# Fitting nanobody loops to the helices of a DUF5615 protein

A helical surface poses a chemical problem for a binder. Most of its backbone groups already hydrogen-bond to one another, and its side chains mix charged, polar and nonpolar groups, so a partner must match their shape while compensating for the water it displaces. Here the surface belonged to a DUF5615 domain-containing protein, and the binder was a nanobody. The effects on binding described below are plausible, but they and the structures were predicted, never measured.

Target sequence: MRFLVDAQLPPALARYLSSAGHQAEHVYDIGLAAASDRIIWNYAVSNHAAIFTKDEDFVSMVGTSADAPPIVWVRVGNIGKQALLTWIEPMMARIISEIEAGEKLIEIT

Starting nanobody: QVQLVESGGGMVQPGGSLRLSCAASGFDFGYYAMAWVRRAPGKGPEWVSTIFAFSGKTYYADSVKGRFTISRDNAKNTLYLQMNSLKPEDTALYYCARITGVGTYWSVSNLGYWGQGTQVTVSS

Predicted complex (target, then binder):
């Protein structure tokens, strides 16, 4: 599966997703770290990528577009990258299953 | 270059114990879920156990639950399998494998890289 990791999440998440057999990029890898949410959204749509983000703005955008990419909304506070990866790893099978079922918003808390 | 080298096999009597090791190199070991797979004489490969990279969650085939314990040491790039209460049906060539897919961690079809294996023989 293809993923784009937003700037509020660590590059290590994209590295983990790649180790798990996905095609994953962080916005830093593609020069979009300072880009607007609309530019990041358009990149994800064009490349058939799901977005990992902490940002509520993408959640609002899902409701206004028939062509929305899947949004994985990470609703944890400020935690270190190791704690984040420890928390996400067991959830990934469910996240993939929900995306494959056509869900456009996957909220993880 | 990805390399997985298994060791620690041998001959034991039923009820005995062995500890297998797998030395990993050529990749970032701490980022990968890892598995033990075995191949008994005349059979295809059978998944034995899996350990996750970050959470440390472990999973076992029903045939080995309560007897085998998978563990890892990321600082040493090493995977382990502690095998207790061994039975003749545990006789097999045991392989260390790197898992390449999320959500299919009990299937041999998605294991990307395998070592050469270490032989375990349980007989009286």
């Amino acid at each position: 599966m293809r993923f784009l990791v937003d700037a509020q999440l660590p590059p290590a998440l994209a590295r983990y997703l790649s180790s798990a057999g996905h095609q994953a990029e962080h916005v830093y890898d593609i020069g979009l770290a300072a880009a607007s949410d609309r530019i990041i959204w358009n990149y994800a749509v064009s490349n058939h990528a799901a977005i990992f983000t902490k940002d509520e703005d993408f959640v609002s955008m899902v409701g206004t577009s028939a062509d929305a990419p899947p949004i994985v909304w990470v609703r944890v506070g400020n935690i270190g990258k190791q704690a984040l990866l420890t928390w996400i790893e067991p959830m990934m099978a469910r996240i993939i299953s929900e995306i494959e079922a056509g869900e456009k918003l996957i909220e993880i808390t | 270059q990805v390399q997985l080298v298994e060791s620690g096999g041998g001959m034991v009597q039923p009820g005995g114990s062995l500890r297998l090791s797998c030395a990993a190199s050529g990749f970032d070991f701490g980022y990968y879920a890892m598995a033990w797979v075995r191949r008994a004489p005349g059979k295809g490969p059978e998944w034995v156990s899996t350990i996750f990279a970050f959470s440390g969650k472990t999973y076992y085939a029903d045939s080995v639950k309560g007897r085998f314990t998978i563990s890892r040491d990321n600082a040493k790039n090493t995977l382990y399998l502690q095998m207790n209460s061994l039975k003749p049906e545990d006789t097999a060539l045991y392989y260390c494998a790197r898992i390449t897919g999320v959500g299919t961690y009990w299937s041999v079809s998605n294991l990307g890289y395998w070592g050469q294996g270490t032989q375990v023989t349980v007989s009286s």

Residues are numbered sequentially along each chain, without an antibody numbering scheme. At the start, the nanobody's CDR1 loop lay against target R15, Y16 and S19, CDR2 against Y16, L85, T86, E89 and P90, and CDR3 against A20, H22 and M92. Each step made one mutation in the best design so far.

## 1. Y31R

Binder Y31, in CDR1, rested against target R15 and Y16 and made a backbone hydrogen bond to S19. Y31R was evaluated for its effect on binding, and the prediction was strongly unfavorable. No reliable placement of the variant emerged. Arginine removed a flat ring and brought positive charge near target R15, either of which may have hurt.

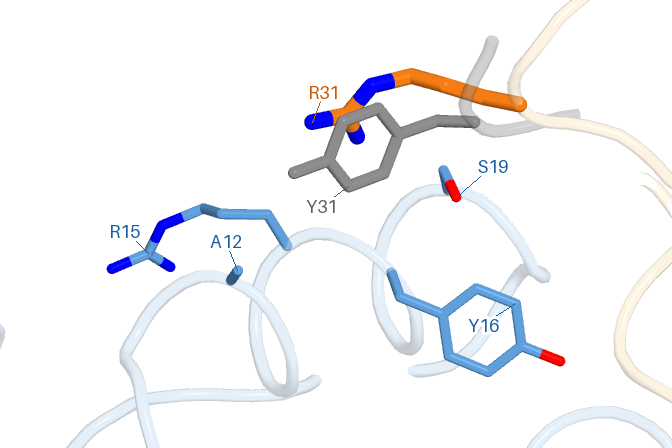
Y31R with target A12, R15, Y16 and S19, showing the old side chain in gray, the new one in orange and target residues in blue. Each close-up shows one of several predicted models, with close polar atoms joined by dashes; the text goes by what most predictions agree on, which may be fewer bonds.

## 2. Y32F

The next CDR1 residue, Y32, lay against target S19. Predicted binding by the Y32F variant trailed that of the best design so far, and its position on the target was uncertain. Phenylalanine lacks only the hydroxyl of tyrosine, which suggested that this group mattered, although the contacts did not reveal how.

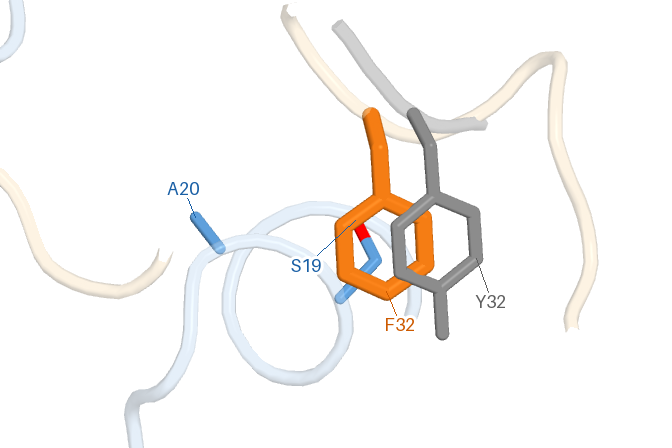
Y32F beside target S19 and A20.

## 3. A53K

In CDR2, A53 formed a backbone hydrogen bond to target E89. There was reason to expect that A53K made binding much weaker. The complex could not be modelled with confidence. Lysine near glutamate might seem to promise a salt bridge, but a long side chain may not have fitted where the loop backbone approached the helix so closely.

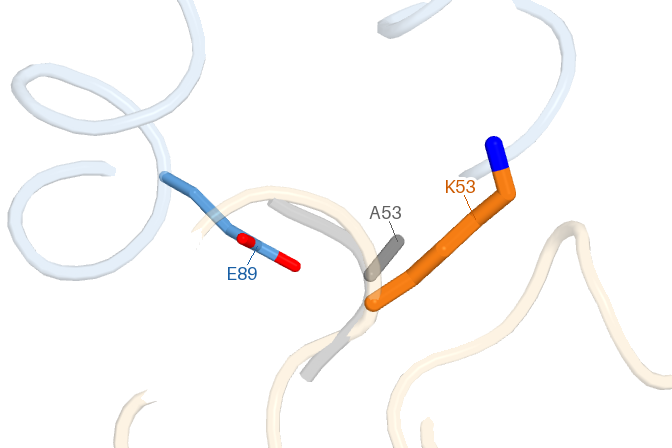
A53K beside target E89.

## 4. G101Y

G101, in CDR3, only grazed target A20. When G101Y was evaluated, the predicted effect on binding was favorable, and the mutation was carried forward. The tyrosine settled against target loop residues G21 and H22. Binder V102 also gained a backbone hydrogen bond to target H22, and binder T104 came to rest on target I96 and S97. Replacing flexible glycine with a ring probably both added contact surface and steadied CDR3.

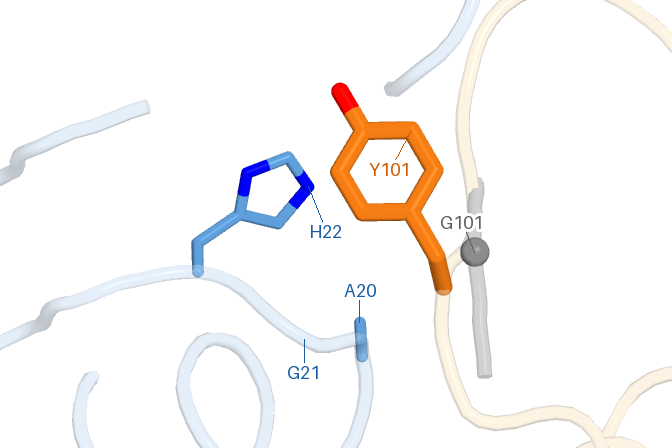
G101Y with target A20, G21 and H22.

## 5. T100M

The backbone of CDR3 residue T100 was hydrogen-bonded to that of target G21. Computed binding by the T100M variant resembled that of the best design so far, and threonine was retained. Methionine only brushed target S19, A20 and G21, without the hydrogen bond. That bond may have contributed little, or its loss was offset in a way the contacts did not show.

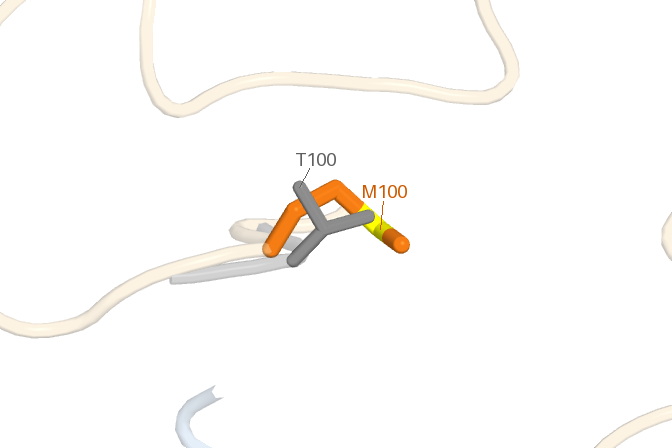
T100M, with no target residue close enough to be drawn.

## 6. Y31K

Lysine replaced the CDR1 tyrosine that lay on target R15 and Y16 and bonded to S19. The modelling gave reason to expect much weaker binding from Y31K, and it yielded no trustworthy arrangement of the complex. Lysine and arginine thus fared alike, supporting the inference that a flexible cation was a poor substitute for a ring beside target R15.

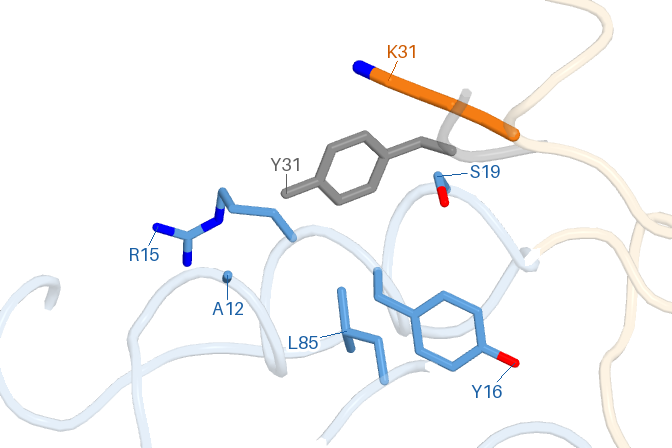
Y31K with target A12, R15, Y16, S19 and L85.

## 7. V102L

V102, in CDR3, sat against target A20, shared a backbone-to-backbone hydrogen bond with it, and made a backbone hydrogen bond to target H22. V102L was assessed, and the predicted effect on binding was unfavorable. Leucine preserved both A20 interactions but lost the bond to H22, while binder T104 lost its packing against target I96 and S97. The longer side chain probably shifted the loop.

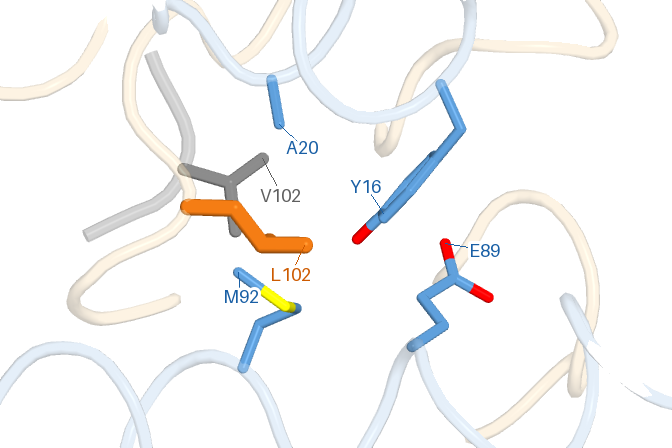
V102L with target Y16, A20, E89 and M92.

## 8. G103W

CDR3 residue G103 made only glancing contact with target A93 and I96. Predicted binding by the G103W variant fell behind that of the best design so far. Tryptophan did pack against target H22, A93 and I96, but binder V102 lost its hydrogen bonds to target A20 and H22, and binder T104 no longer rested on target I96. The added surface apparently did not repay the disturbance to its neighbors.

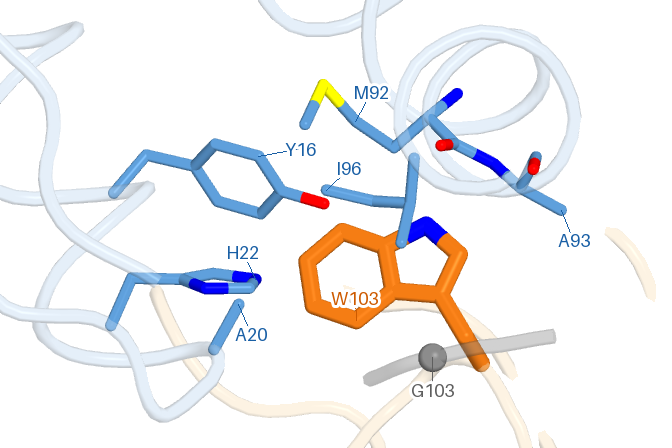
G103W with target Y16, A20, H22, M92, A93 and I96.

## 9. S55V

S55, in CDR2, made backbone and side-chain hydrogen bonds to target E89 and leaned on P90. There was reason to expect that S55V weakened binding greatly. No dependable bound structure was obtained. Valine has no hydroxyl to offer a glutamate, and its branched side chain may also have crowded this close approach.

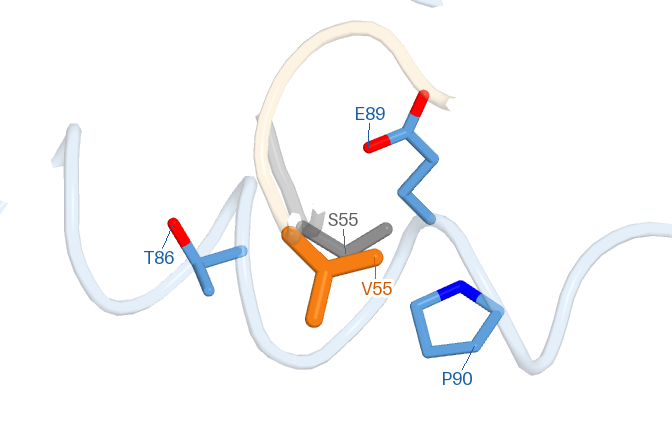
S55V with target T86, E89 and P90.

## 10. F52N

The ring of CDR2 residue F52 lay over target E89 and P90. F52N was evaluated for its effect on binding, and the computed verdict was strongly unfavorable. How this variant would sit on the target remained unresolved. Aromatic rings pack well against proline and the methylene groups of glutamate, and small, polar asparagine probably could not cover the same surface.

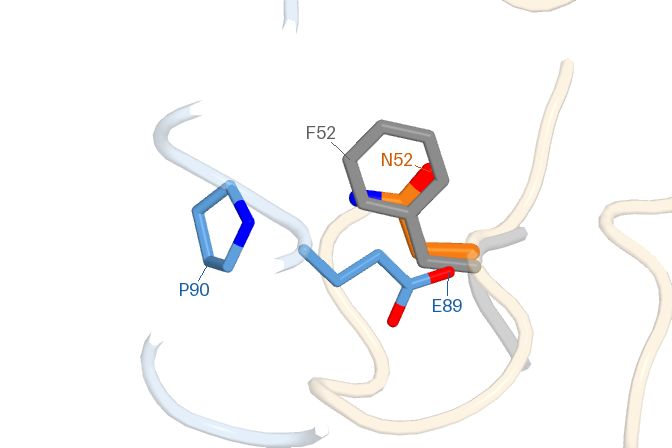
F52N beside target E89 and P90.

## 11. Y32N

Asparagine next replaced Y32, the CDR1 tyrosine resting on target S19. Modelled binding by the Y32N variant trailed that of the best design so far. Asparagine scarcely reached S19. Elsewhere, binder S55 and Y101 lost their packing against target P90 and G21, respectively, and binder V102 lost its bond to target H22. Together with Y32F, this suggested that the whole tyrosine, hydroxyl included, helped to seat the loops.

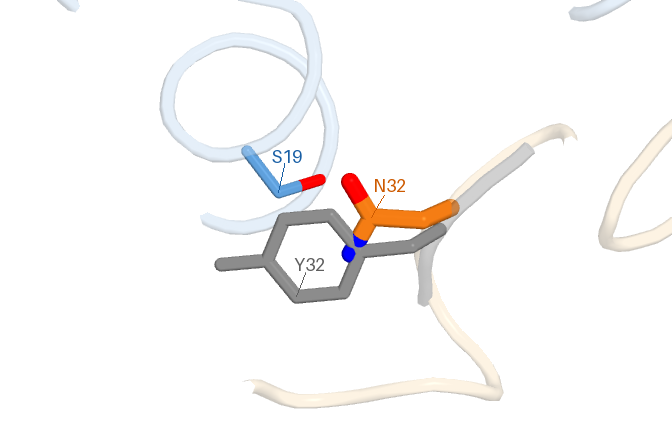
Y32N beside target S19.

## 12. F54Y

F54, in CDR2, nestled among target Y16, Q82, L85, T86 and E89, with a backbone hydrogen bond to E89. F54Y was expected to make binding much weaker. The prediction did not settle on a convincing complex. In such close surroundings, the added hydroxyl may have clashed or been buried without a hydrogen-bonding partner.

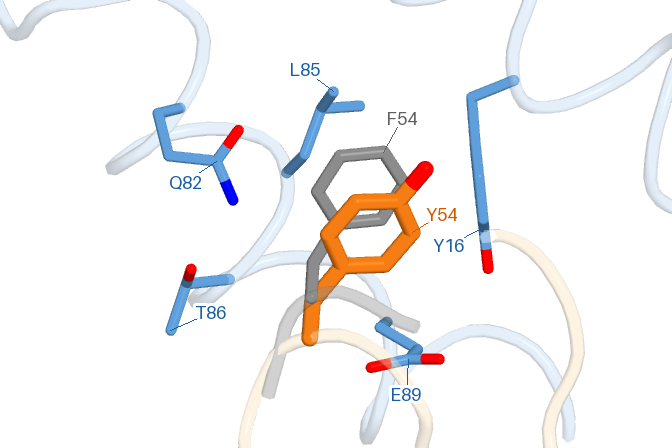
F54Y among target Y16, Q82, L85, T86 and E89.

## 13. F54V

The same binder phenylalanine, set between target Y16 and the helix bearing L85, was changed to valine. F54V was evaluated, and the predicted effect on binding was strongly unfavorable. Again the placement was unreliable. Valine is nonpolar but was probably too short to fill the space. Since both a larger and a smaller residue fared badly, the site appeared to select for shape as well as hydrophobicity.

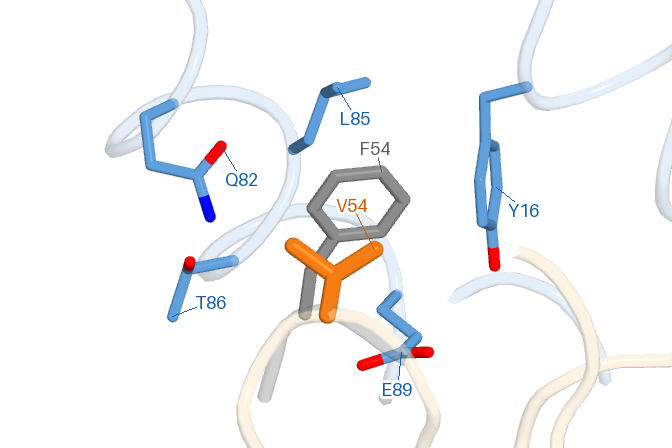
F54V among target Y16, Q82, L85, T86 and E89.

## 14. Y31W

Binder Y31, still against target R15 and Y16 and bonded to S19, was changed to tryptophan. Predicted binding by the Y31W variant surpassed that of the best design so far, and the mutation was kept alongside G101Y. Tryptophan preserved those interactions and also reached target A12 and L85. Its larger ring system probably covered more nonpolar surface, without the charge that arginine and lysine had brought.

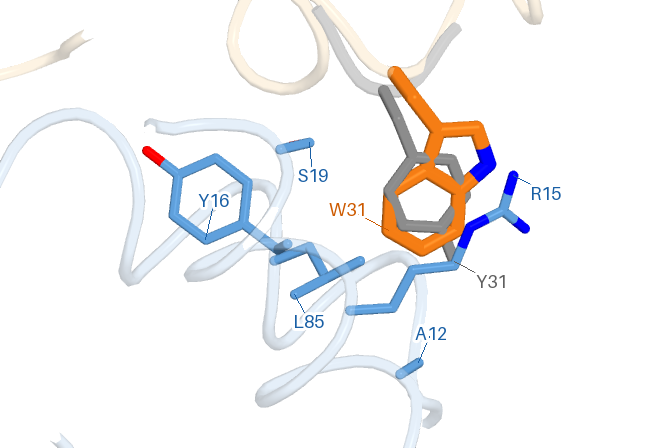
Y31W with target A12, R15, Y16, S19 and L85.

## 15. Y101N

Y101, the CDR3 tyrosine introduced in step 4, lay against target G21 and H22. There was reason to expect that Y101N made binding much weaker. Asparagine only skimmed target A20 and H22. Binder V102 lost its bond to H22, and binder T104 its packing against target I96 and S97, the very contacts that had arrived with tyrosine. Neither glycine nor asparagine supported them, so the ring probably held the loop in place.

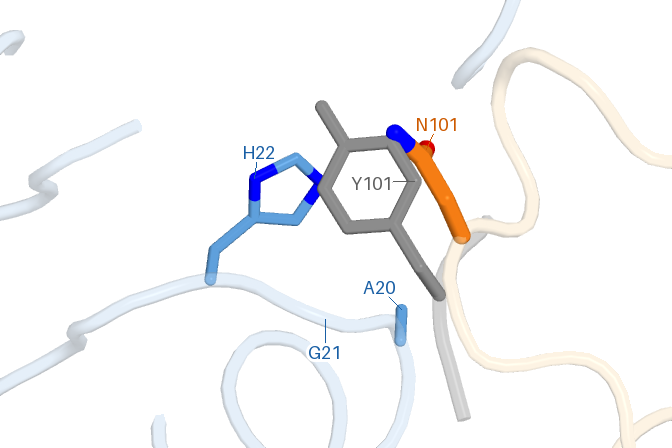
Y101N with target A20, G21 and H22.

## 16. I99V

I99, near the start of CDR3, had only marginal contact with target S19. I99V was evaluated for its effect on binding, and the prediction was strongly favorable, so the mutation was kept. Valine touched S19 just as lightly, while binder T104 gained packing against target A93. Removing one carbon may have let the loop settle differently, but the contacts did not explain so large a gain.

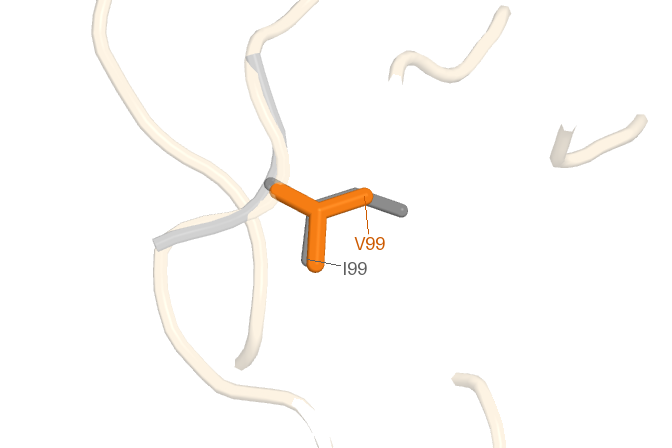
I99V, with no target residue close enough to be drawn.

## What this target wants from a binder

The best design overall combined Y31W, I99V and G101Y. It was predicted to bind far better than the starting nanobody, and its interface was modelled with confidence.

Final nanobody: QVQLVESGGGMVQPGGSLRLSCAASGFDFGWYAMAWVRRAPGKGPEWVSTIFAFSGKTYYADSVKGRFTISRDNAKNTLYLQMNSLKPEDTALYYCARVTYVGTYWSVSNLGYWGQGTQVTVSS

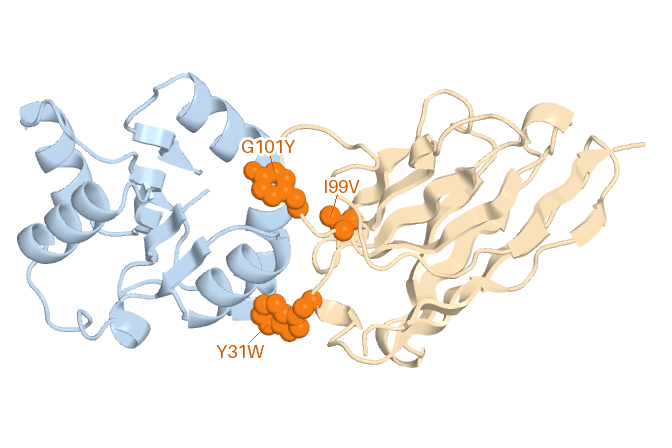
The whole final complex, with the target in pale blue, the binder in pale orange and the side chains that differ from the start as orange spheres.

In CDR1, the predictions favored a large aromatic residue at position 31, with tryptophan covering target A12, R15, Y16 and L85, and tyrosine at 32 against target S19. Binder D28 formed a salt bridge with target R15 in both the starting and final designs, but its contribution was never tested.

In CDR2, they favored phenylalanine at 52 over target E89 and P90, and phenylalanine at 54 between target Y16 and the L85 helix. Small residues, alanine at 53 and serine at 55, suited the hydrogen bonding to target E89.

In CDR3, they favored valine at 99, tyrosine at 101 against target G21 and H22, and valine at 102 against target A20. With glycine at 103, this arrangement left binder T104 resting on target A93, I96 and S97. Position 100 accepted either threonine or methionine.

The predictions disfavored positive charge at binder positions 31 and 53, asparagine in place of the rings at 32, 52 and 101, loss of the hydroxyl at 32, valine at 55, and either tyrosine or valine at 54. They also disfavored extra bulk at 102 and 103, where larger side chains came at the cost of contacts that CDR3 already made.